Antibody mutations against the ThiS surface

A shallow patch of hydrophobic side chains, edged by acidic residues and running out into a glycine-rich tail, poses a mixed chemical problem. A binder has to cover greasy surface, accommodate charges and find a hold on a stretch that offers little but backbone. The target here is the bacterial thiamine biosynthesis protein ThiS, and the binder is an antibody Fv.

Target sequence: MISVRINGEQKTIEQSNVAELIEALGYAPDKVAVECNMVILGRNLWSGTTLRDGDILEIIGFVGGG

Starting design: VH: QVQLVQSGAEVKKPGSSVKVSCRASGGRFYLHVISWVRQAPGQGLEWMGGIVTVFDTIHYAQKFQGRVTITADASTSTAYMELSSLRSEDTAVYYCARSGDPGKTRIVRFGQSLAYWGQGTLVTVSS VL: AIRMTQSPSSVSASVGDRVTITCRASQSISSYLAWYQQKPGKAPKLLIYSASSLQSGVPSRFSGSGSGTDFTLTISSLQPEDFATYYCQQYGSDAITFGPGTKVDIK

This is the structural model for those sequences.
Amino acid sequence: MISVRINGEQKTIEQSNVAELIEALGYAPDKVAVECNMVILGRNLWSGTTLRDGDILEIIGFVGGG
Amino acid sequence: QVQLVQSGAEVKKPGSSVKVSCRASGGRFYLHVISWVRQAPGQGLEWMGGIVTVFDTIHYAQKFQGRVTITADASTSTAYMELSSLRSEDTAVYYCARSGDPGKTRIVRFGQSLAYWGQGTLVTVSS
Amino acid sequence: AIRMTQSPSSVSASVGDRVTITCRASQSISSYLAWYQQKPGKAPKLLIYSASSLQSGVPSRFSGSGSGTDFTLTISSLQPEDFATYYCQQYGSDAITFGPGTKVDIK
């Protein structure tokens, strides 16, 4: 449906918002952070953030005791 | 180009606190570990702790637990280290340092090499 | 915490010499080991990460090897600008630690 770049790779996706995309990609929501178009996007904003053709996303995981 | 610019030298009395700032530019502040490392005159390097701002997660070295507070302000791309109950043996140069880019895996952890360093902040504790 | 040792504590060498510095961890850190160069009055500079990977902009005369607990930094042909103190650093755990340093003096 639309073309976006995720972690440096071009992908064609059907999802309409960031929350749907994170779920579709199989990430645990509490284990990742999302940057959309150079802006860190708080998890509370994912479902309200519409994905558009040409969006650039970085999805960052954290591993560690804290 | 990644730069870390620290606040200026400070002279403090025993028992007081100091707060050193570290402003990052030329990179994505959120995506990295910012660590604090000190070096007493003529001594080696000593890690104090680090912060990952995007996960709001902090890890302190056991030696400094209870005396050090590490914070960050994402709106200004600035990390802070505050050391309380200062003693003469806390006289040192305090460095901030940043991990390198996470690479294709996009995984961040506290255990990292330190690719970029601030210029250092001399803190002198004397009566 | 993982304790790091370095050997020798200091070395005097001539320009052109091969210099070898060793670093030992108190427990296995796999290949999570970095080497730094520090000159007087300056911040440390990353030379090697992941035990053997050369940081961008670092001369090829520097190399690193080892895994587990025993690691080596080698300077194949010492140059005048290599007069410095060298530190190893483990990052095999969330609490990183540094070795005590090795001072390289030009003879």

Every structure and every verdict on binding below is computed, not measured. Binder residues carry HC or LC for the heavy or light chain, numbered sequentially along each, and residues without a prefix belong to the target. Each step mutates the incumbent, the best design so far, and is compared with it.

The first step combines HC T57S, HC I107L and LC D94P. HC T57 rests on F62, HC I107 lies against G61 and V63, and LC D94 hydrogen-bonds to the G65 backbone. The ranking is essentially unchanged, so the starting design stays. Serine and leucine keep the old contacts, proline trades the hydrogen bond for packing on G65 and G66, and HC R109 picks up V63. These changes may each be harmless, or they may cancel.

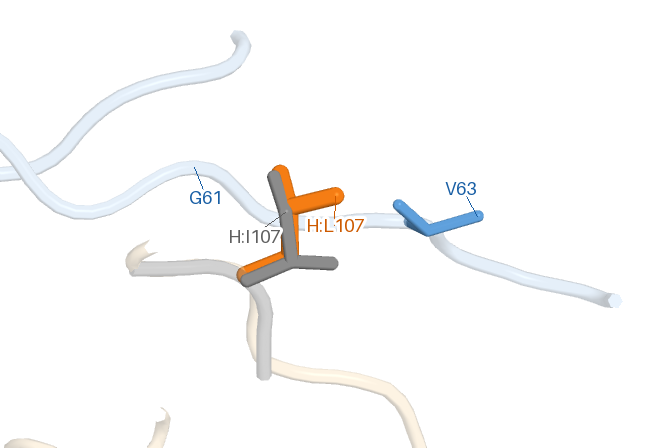
HC I107L beside G61 and V63, with the old side chain in gray, the new one in orange and target residues in blue. In every panel, a dashed line is a polar contact in that particular model; the text follows the consensus of the predictions, so the two can differ.

Next comes HC T57A alone, at the CDR-H2 threonine that touches F62. Predicted binding is stronger, and this design becomes the incumbent. Alanine still meets F62, so the contacts do not explain the gain. Possibly a small side chain without a hydroxyl sits more comfortably beside the aromatic ring.

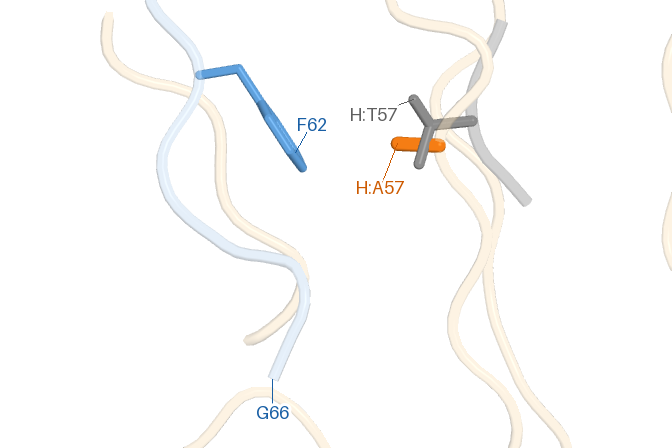
HC T57A with target residues F62 and G66.

The following step brings HC F55H, HC A57T and HC R106Q. HC F55 spans V32, A33, I60, G61 and F62, and HC A57 touches F62. HC R106, in CDR-H3, forms a salt bridge with E58, packs against N7 and I60, hydrogen-bonds to the N7 backbone and pairs its own backbone with G61. The variant ranks far worse and is dropped. No reliable bound arrangement emerges, so there are no new contacts to read. Making a hydrophobic anchor polar while removing a charge is plausibly costly, but the blame cannot be divided.

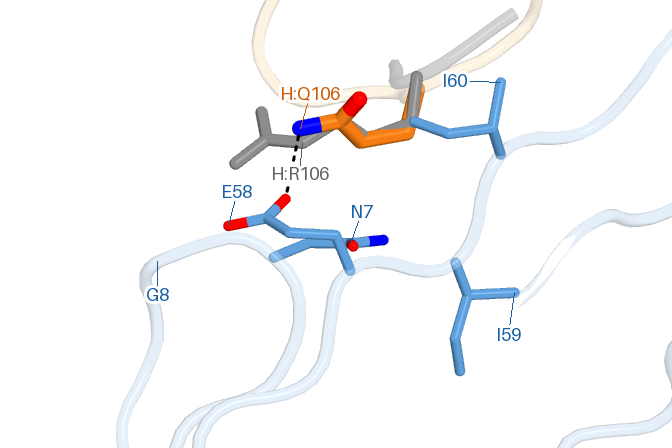
HC R106Q with target residues N7, G8, E58, I59 and I60.

HC V52L, HC R106G and LC G92Y are then tried together. HC V52 only grazes F62, HC R106 holds the network around E58, and LC G92 has no lasting contact. The prediction is about level, and the incumbent stands. Leucine now packs on F62, tyrosine finds no partner, and glycine keeps only the backbone bond to G61. HC F55 shifts contact from G61 to K31, while HC K104 and HC T105 gain backbone hydrogen bonds to N7 and Y27. A more flexible loop and these new contacts may make up for the missing arginine.

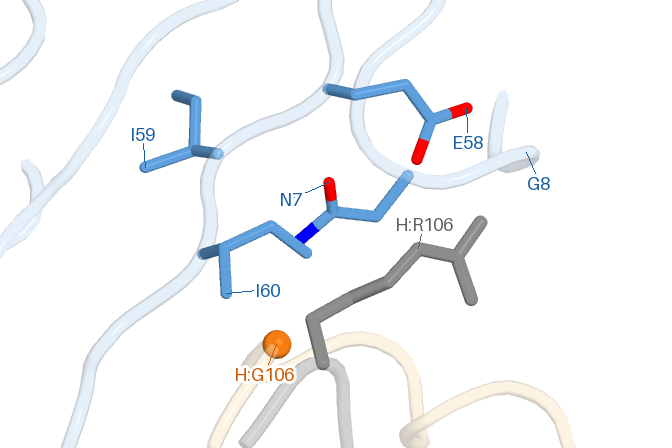
HC R106G with target residues N7, G8, E58, I59 and I60.

HC T105D changes a CDR-H3 residue with no consistent hold on the target. It makes no appreciable difference in silico and is not kept. The aspartate also stays clear of ThiS, which probably explains why the added charge is tolerated.

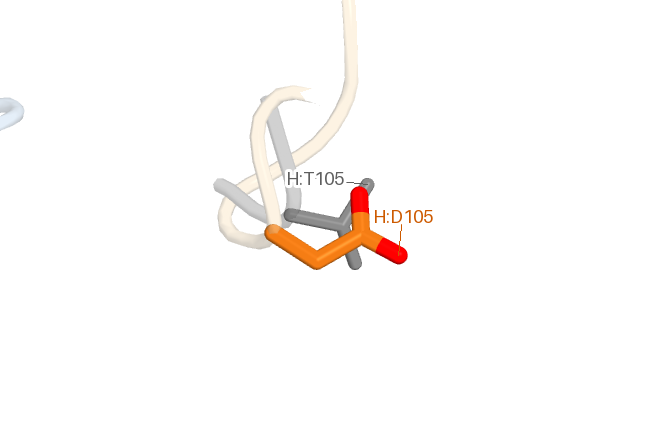
HC T105D, with no target residue near enough to draw.

Two CDR-H2 neighbours change next, through HC V54W and HC F55L. The valine sits on A33 and I40, and the phenylalanine covers the patch from V32 to F62. The pair underperforms in silico and is set aside. Tryptophan touches A33 and I60 but not I40, and leucine retains only F62, which HC V52 gains and HC A57 loses. Bulk added at one position apparently does not replace the ring removed from the other.

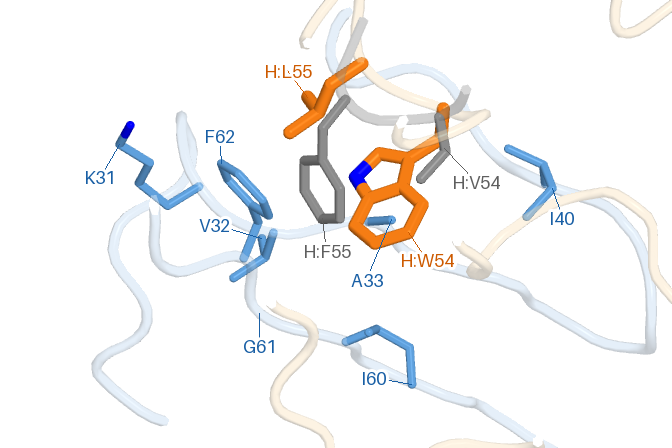
HC V54W and HC F55L with target residues K31, V32, A33, I40, I60, G61 and F62.

HC P102L is then paired with HC T105D, both at CDR-H3 positions lacking a stable contact. This design comes out ahead in the prediction, and both mutations are carried forward. The leucine reaches I60, while the aspartate still touches nothing. Because HC T105D alone was neutral on the same incumbent, the new aliphatic packing is the likely source of the gain.

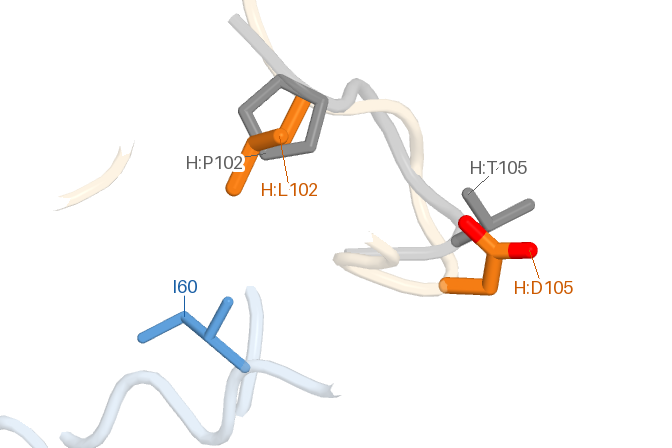
HC P102L and HC T105D with target residue I60.

In CDR-L3, LC Y91D replaces a tyrosine that does not engage the target. The ranking holds steady, and the incumbent is retained. Aspartate makes no contact either, so even this sharp chemical change seems to matter little to the interface.

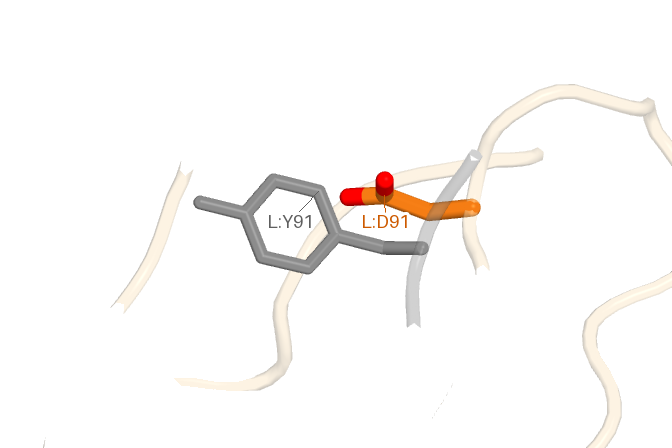
LC Y91D, with no target residue near enough to draw.

HC F55L is now tested by itself, changing the ring that lies across V32, A33, I60, G61 and F62. Predicted binding is far weaker, and the mutation is rejected. Leucine reaches only A33 and F62, and HC A57 loses F62, although HC Y30 gains E35. Hydrophobicity alone seems insufficient here: a broad, flat ring can bridge residues that a shorter, branched side chain cannot.

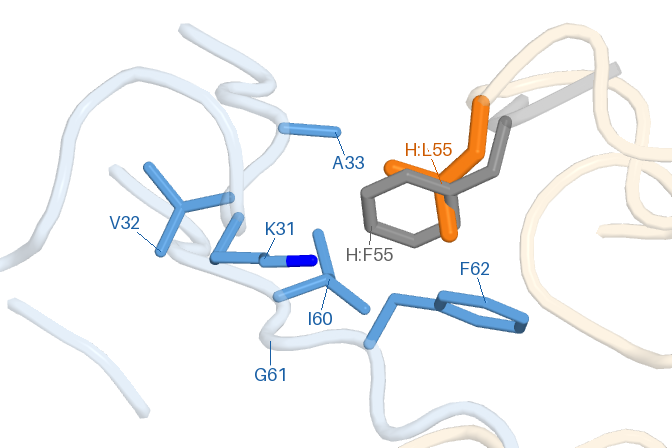
HC F55L with target residues K31, V32, A33, I60, G61 and F62.

HC L102K puts a lysine in place of the leucine resting on I60. The variant ranks worse, so leucine stays. Lysine still packs on I60, which shows that making a contact is not the same as suiting it. Its charged tip may be costly to hold near a nonpolar surface.

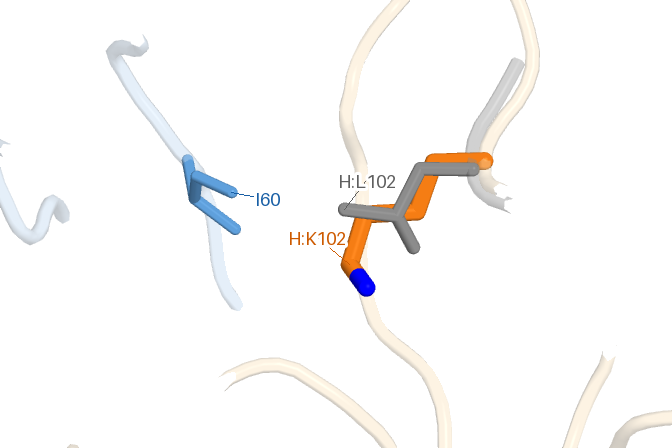
HC L102K with target residue I60.

The next step joins HC L102Y to HC V108A. The leucine covers I60, and the valine packs on F62 while its backbone hydrogen-bonds to G61 and V63. The combination is predicted to bind worse and is discarded. Tyrosine keeps I60, but HC L31 loses its own contact there, and alanine preserves the backbone bonds without reaching F62. Crowding at I60, thinner packing at F62 or both could be responsible.

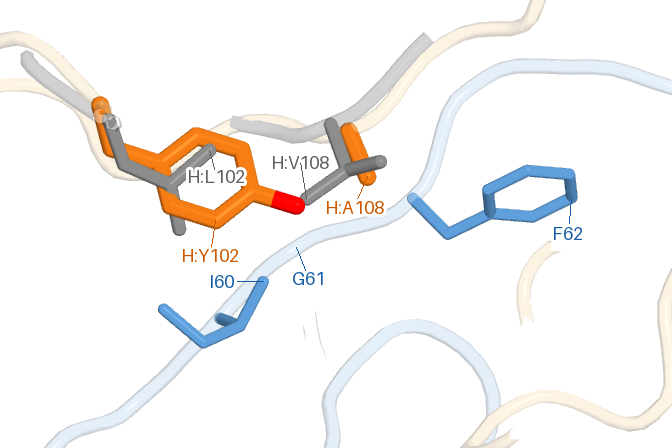
HC L102Y and HC V108A with target residues I60, G61 and F62.

HC F110L alters another phenylalanine, this one in CDR-H3 and touching only F62. The result is a near tie in the prediction, leaving the incumbent in place. Leucine maintains the contact. Unlike HC F55, this position has a single partner to cover, and an aliphatic side chain appears sufficient.

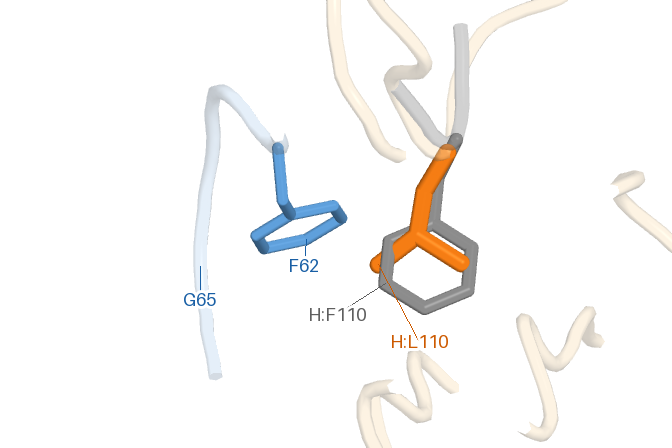
HC F110L with target residues F62 and G65.

HC R106I, on its own, changes the arginine that engages N7, E58, I60 and G61. It falls far behind in the prediction and is not adopted. Only the backbone bond to G61 survives, and HC I107 loses its packing on G61. Losing the salt bridge and the N7 hydrogen bond probably matters, but the glycine variant lost them too and held level. That design gained other contacts, whereas the stiffer, beta-branched isoleucine brings no such compensation.

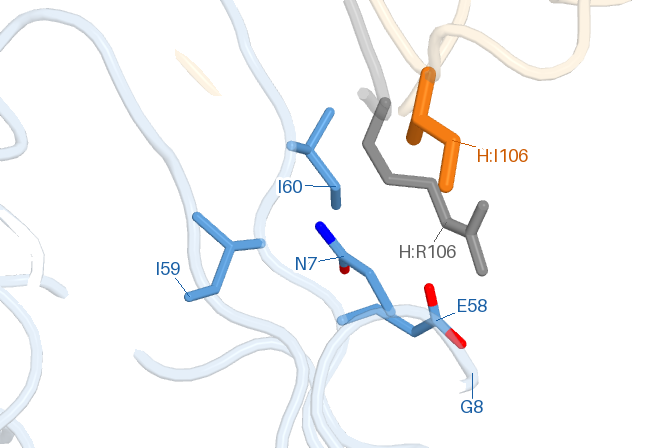
HC R106I with target residues N7, G8, E58, I59 and I60.

HC L31I, HC K104P and LC D94E arrive together. HC L31, in CDR-H1, packs on I60, HC K104 just brushes N7, and LC D94 hydrogen-bonds to the G65 backbone. The trio outperforms the incumbent in silico and replaces it. Isoleucine and proline keep their predecessors' contacts, while the longer glutamate retains the hydrogen bond and adds packing on G64. A better hold on the tail, a stiffer CDR-H3 or a snugger fit at I60 might each help, and none is tested separately.

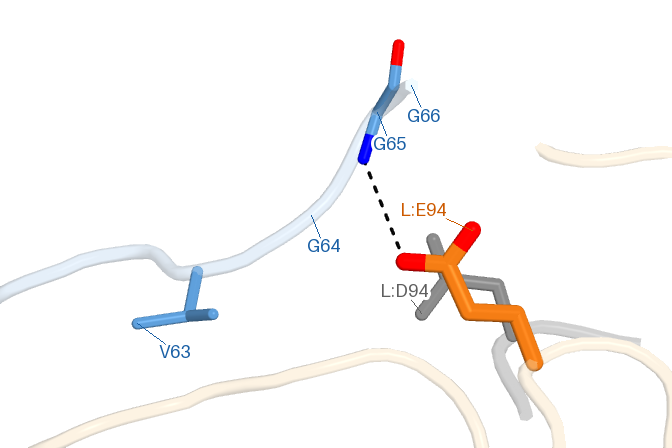
LC D94E with target residues V63, G64, G65 and G66.

HC V54I, HC R106H and HC R109N follow. The valine touches A33 and I40, HC R106 bridges to E58 among its other contacts, and HC R109 lies against V63. Predicted binding is weaker, and none is kept. Isoleucine and asparagine preserve their packing, and HC R28 and HC Y30 gain M38 and E35. Histidine keeps the G61 bond and touches N7, but loses I60 and the N7 hydrogen bond, and offers E58 a hydrogen bond in place of a salt bridge. That exchange is a plausible cause, though it is not isolated.

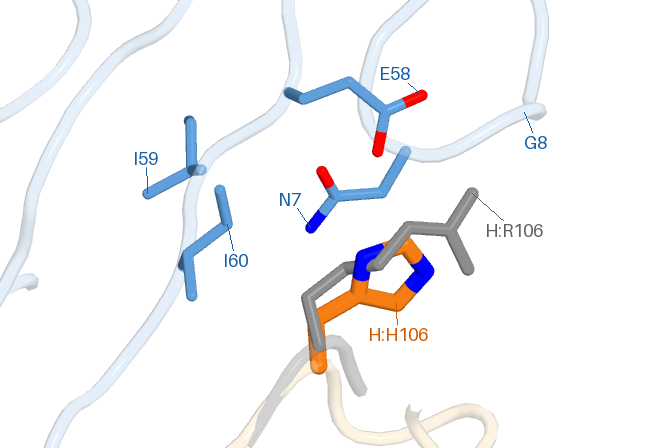
HC R106H with target residues N7, G8, E58, I59 and I60.

HC F55L is tried on the updated incumbent, where the ring still spans the same patch. It ranks worse, and phenylalanine remains. Leucine holds only F62. HC V52 and HC V54 move onto F62 as HC A57 and HC F110 leave it, HC F110 gains a backbone bond to V63, and HC R106 loses I60. The neighbours rearrange but apparently cannot make up for the ring.

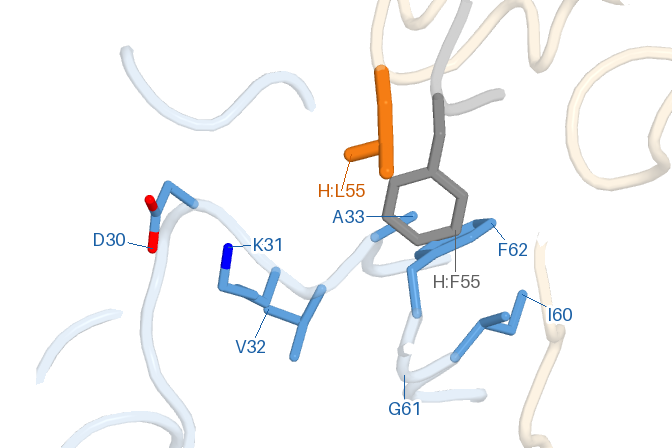
HC F55L with target residues D30, K31, V32, A33, I60, G61 and F62.

HC L102P restores the original proline where leucine now packs on I60. The reversion underperforms in silico and is rejected. Proline has no stable contact, and HC R106 also slips off I60. This supports the inference that leucine drove the earlier gain, perhaps partly by steadying the arginine.

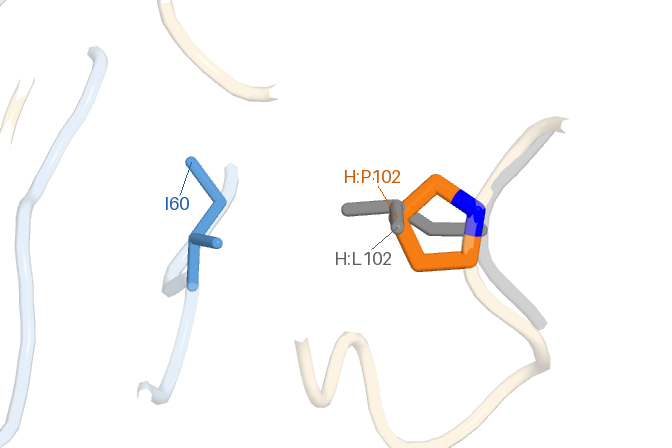
HC L102P with target residue I60.

The best design overall carries HC L31I, HC T57A, HC P102L, HC K104P, HC T105D and LC D94E. It ranks far better than the start, although its predicted interface is only moderately confident.

Final design: VH: QVQLVQSGAEVKKPGSSVKVSCRASGGRFYIHVISWVRQAPGQGLEWMGGIVTVFDAIHYAQKFQGRVTITADASTSTAYMELSSLRSEDTAVYYCARSGDLGPDRIVRFGQSLAYWGQGTLVTVSS VL: AIRMTQSPSSVSASVGDRVTITCRASQSISSYLAWYQQKPGKAPKLLIYSASSLQSGVPSRFSGSGSGTDFTLTISSLQPEDFATYYCQQYGSEAITFGPGTKVDIK

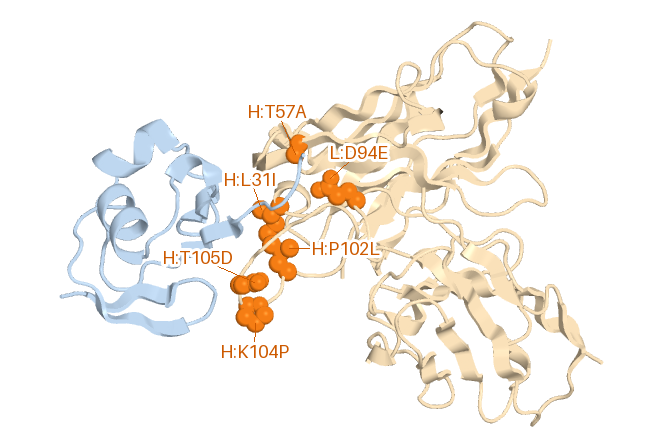
The whole final complex, with the target in pale blue, the binder in pale orange and side chains that differ from the start as orange spheres.

The predictions favor a binder that covers the hydrophobic surface around I60 and F62 closely. They prefer phenylalanine at HC 55 to reach across to V32 and A33, leucine at HC 102 against I60, and a small alanine at HC 57 beside F62, while HC 110 accepts phenylalanine or leucine. Backbone bonds from HC 106 and HC 108 hold G61 and V63, and arginine at HC 106 is the best-supported choice for engaging E58 and N7. At the edges, the best model has HC R28 and HC Y30 on E35 and LC E94 on the glycine tail, though their separate contributions are unknown. The predictions argue against leucine at HC 55, lysine or proline at HC 102, and giving up the HC 106 arginine without compensating contacts. They show little return from swaps that stay out of reach of the target, as at HC 105 and LC 91.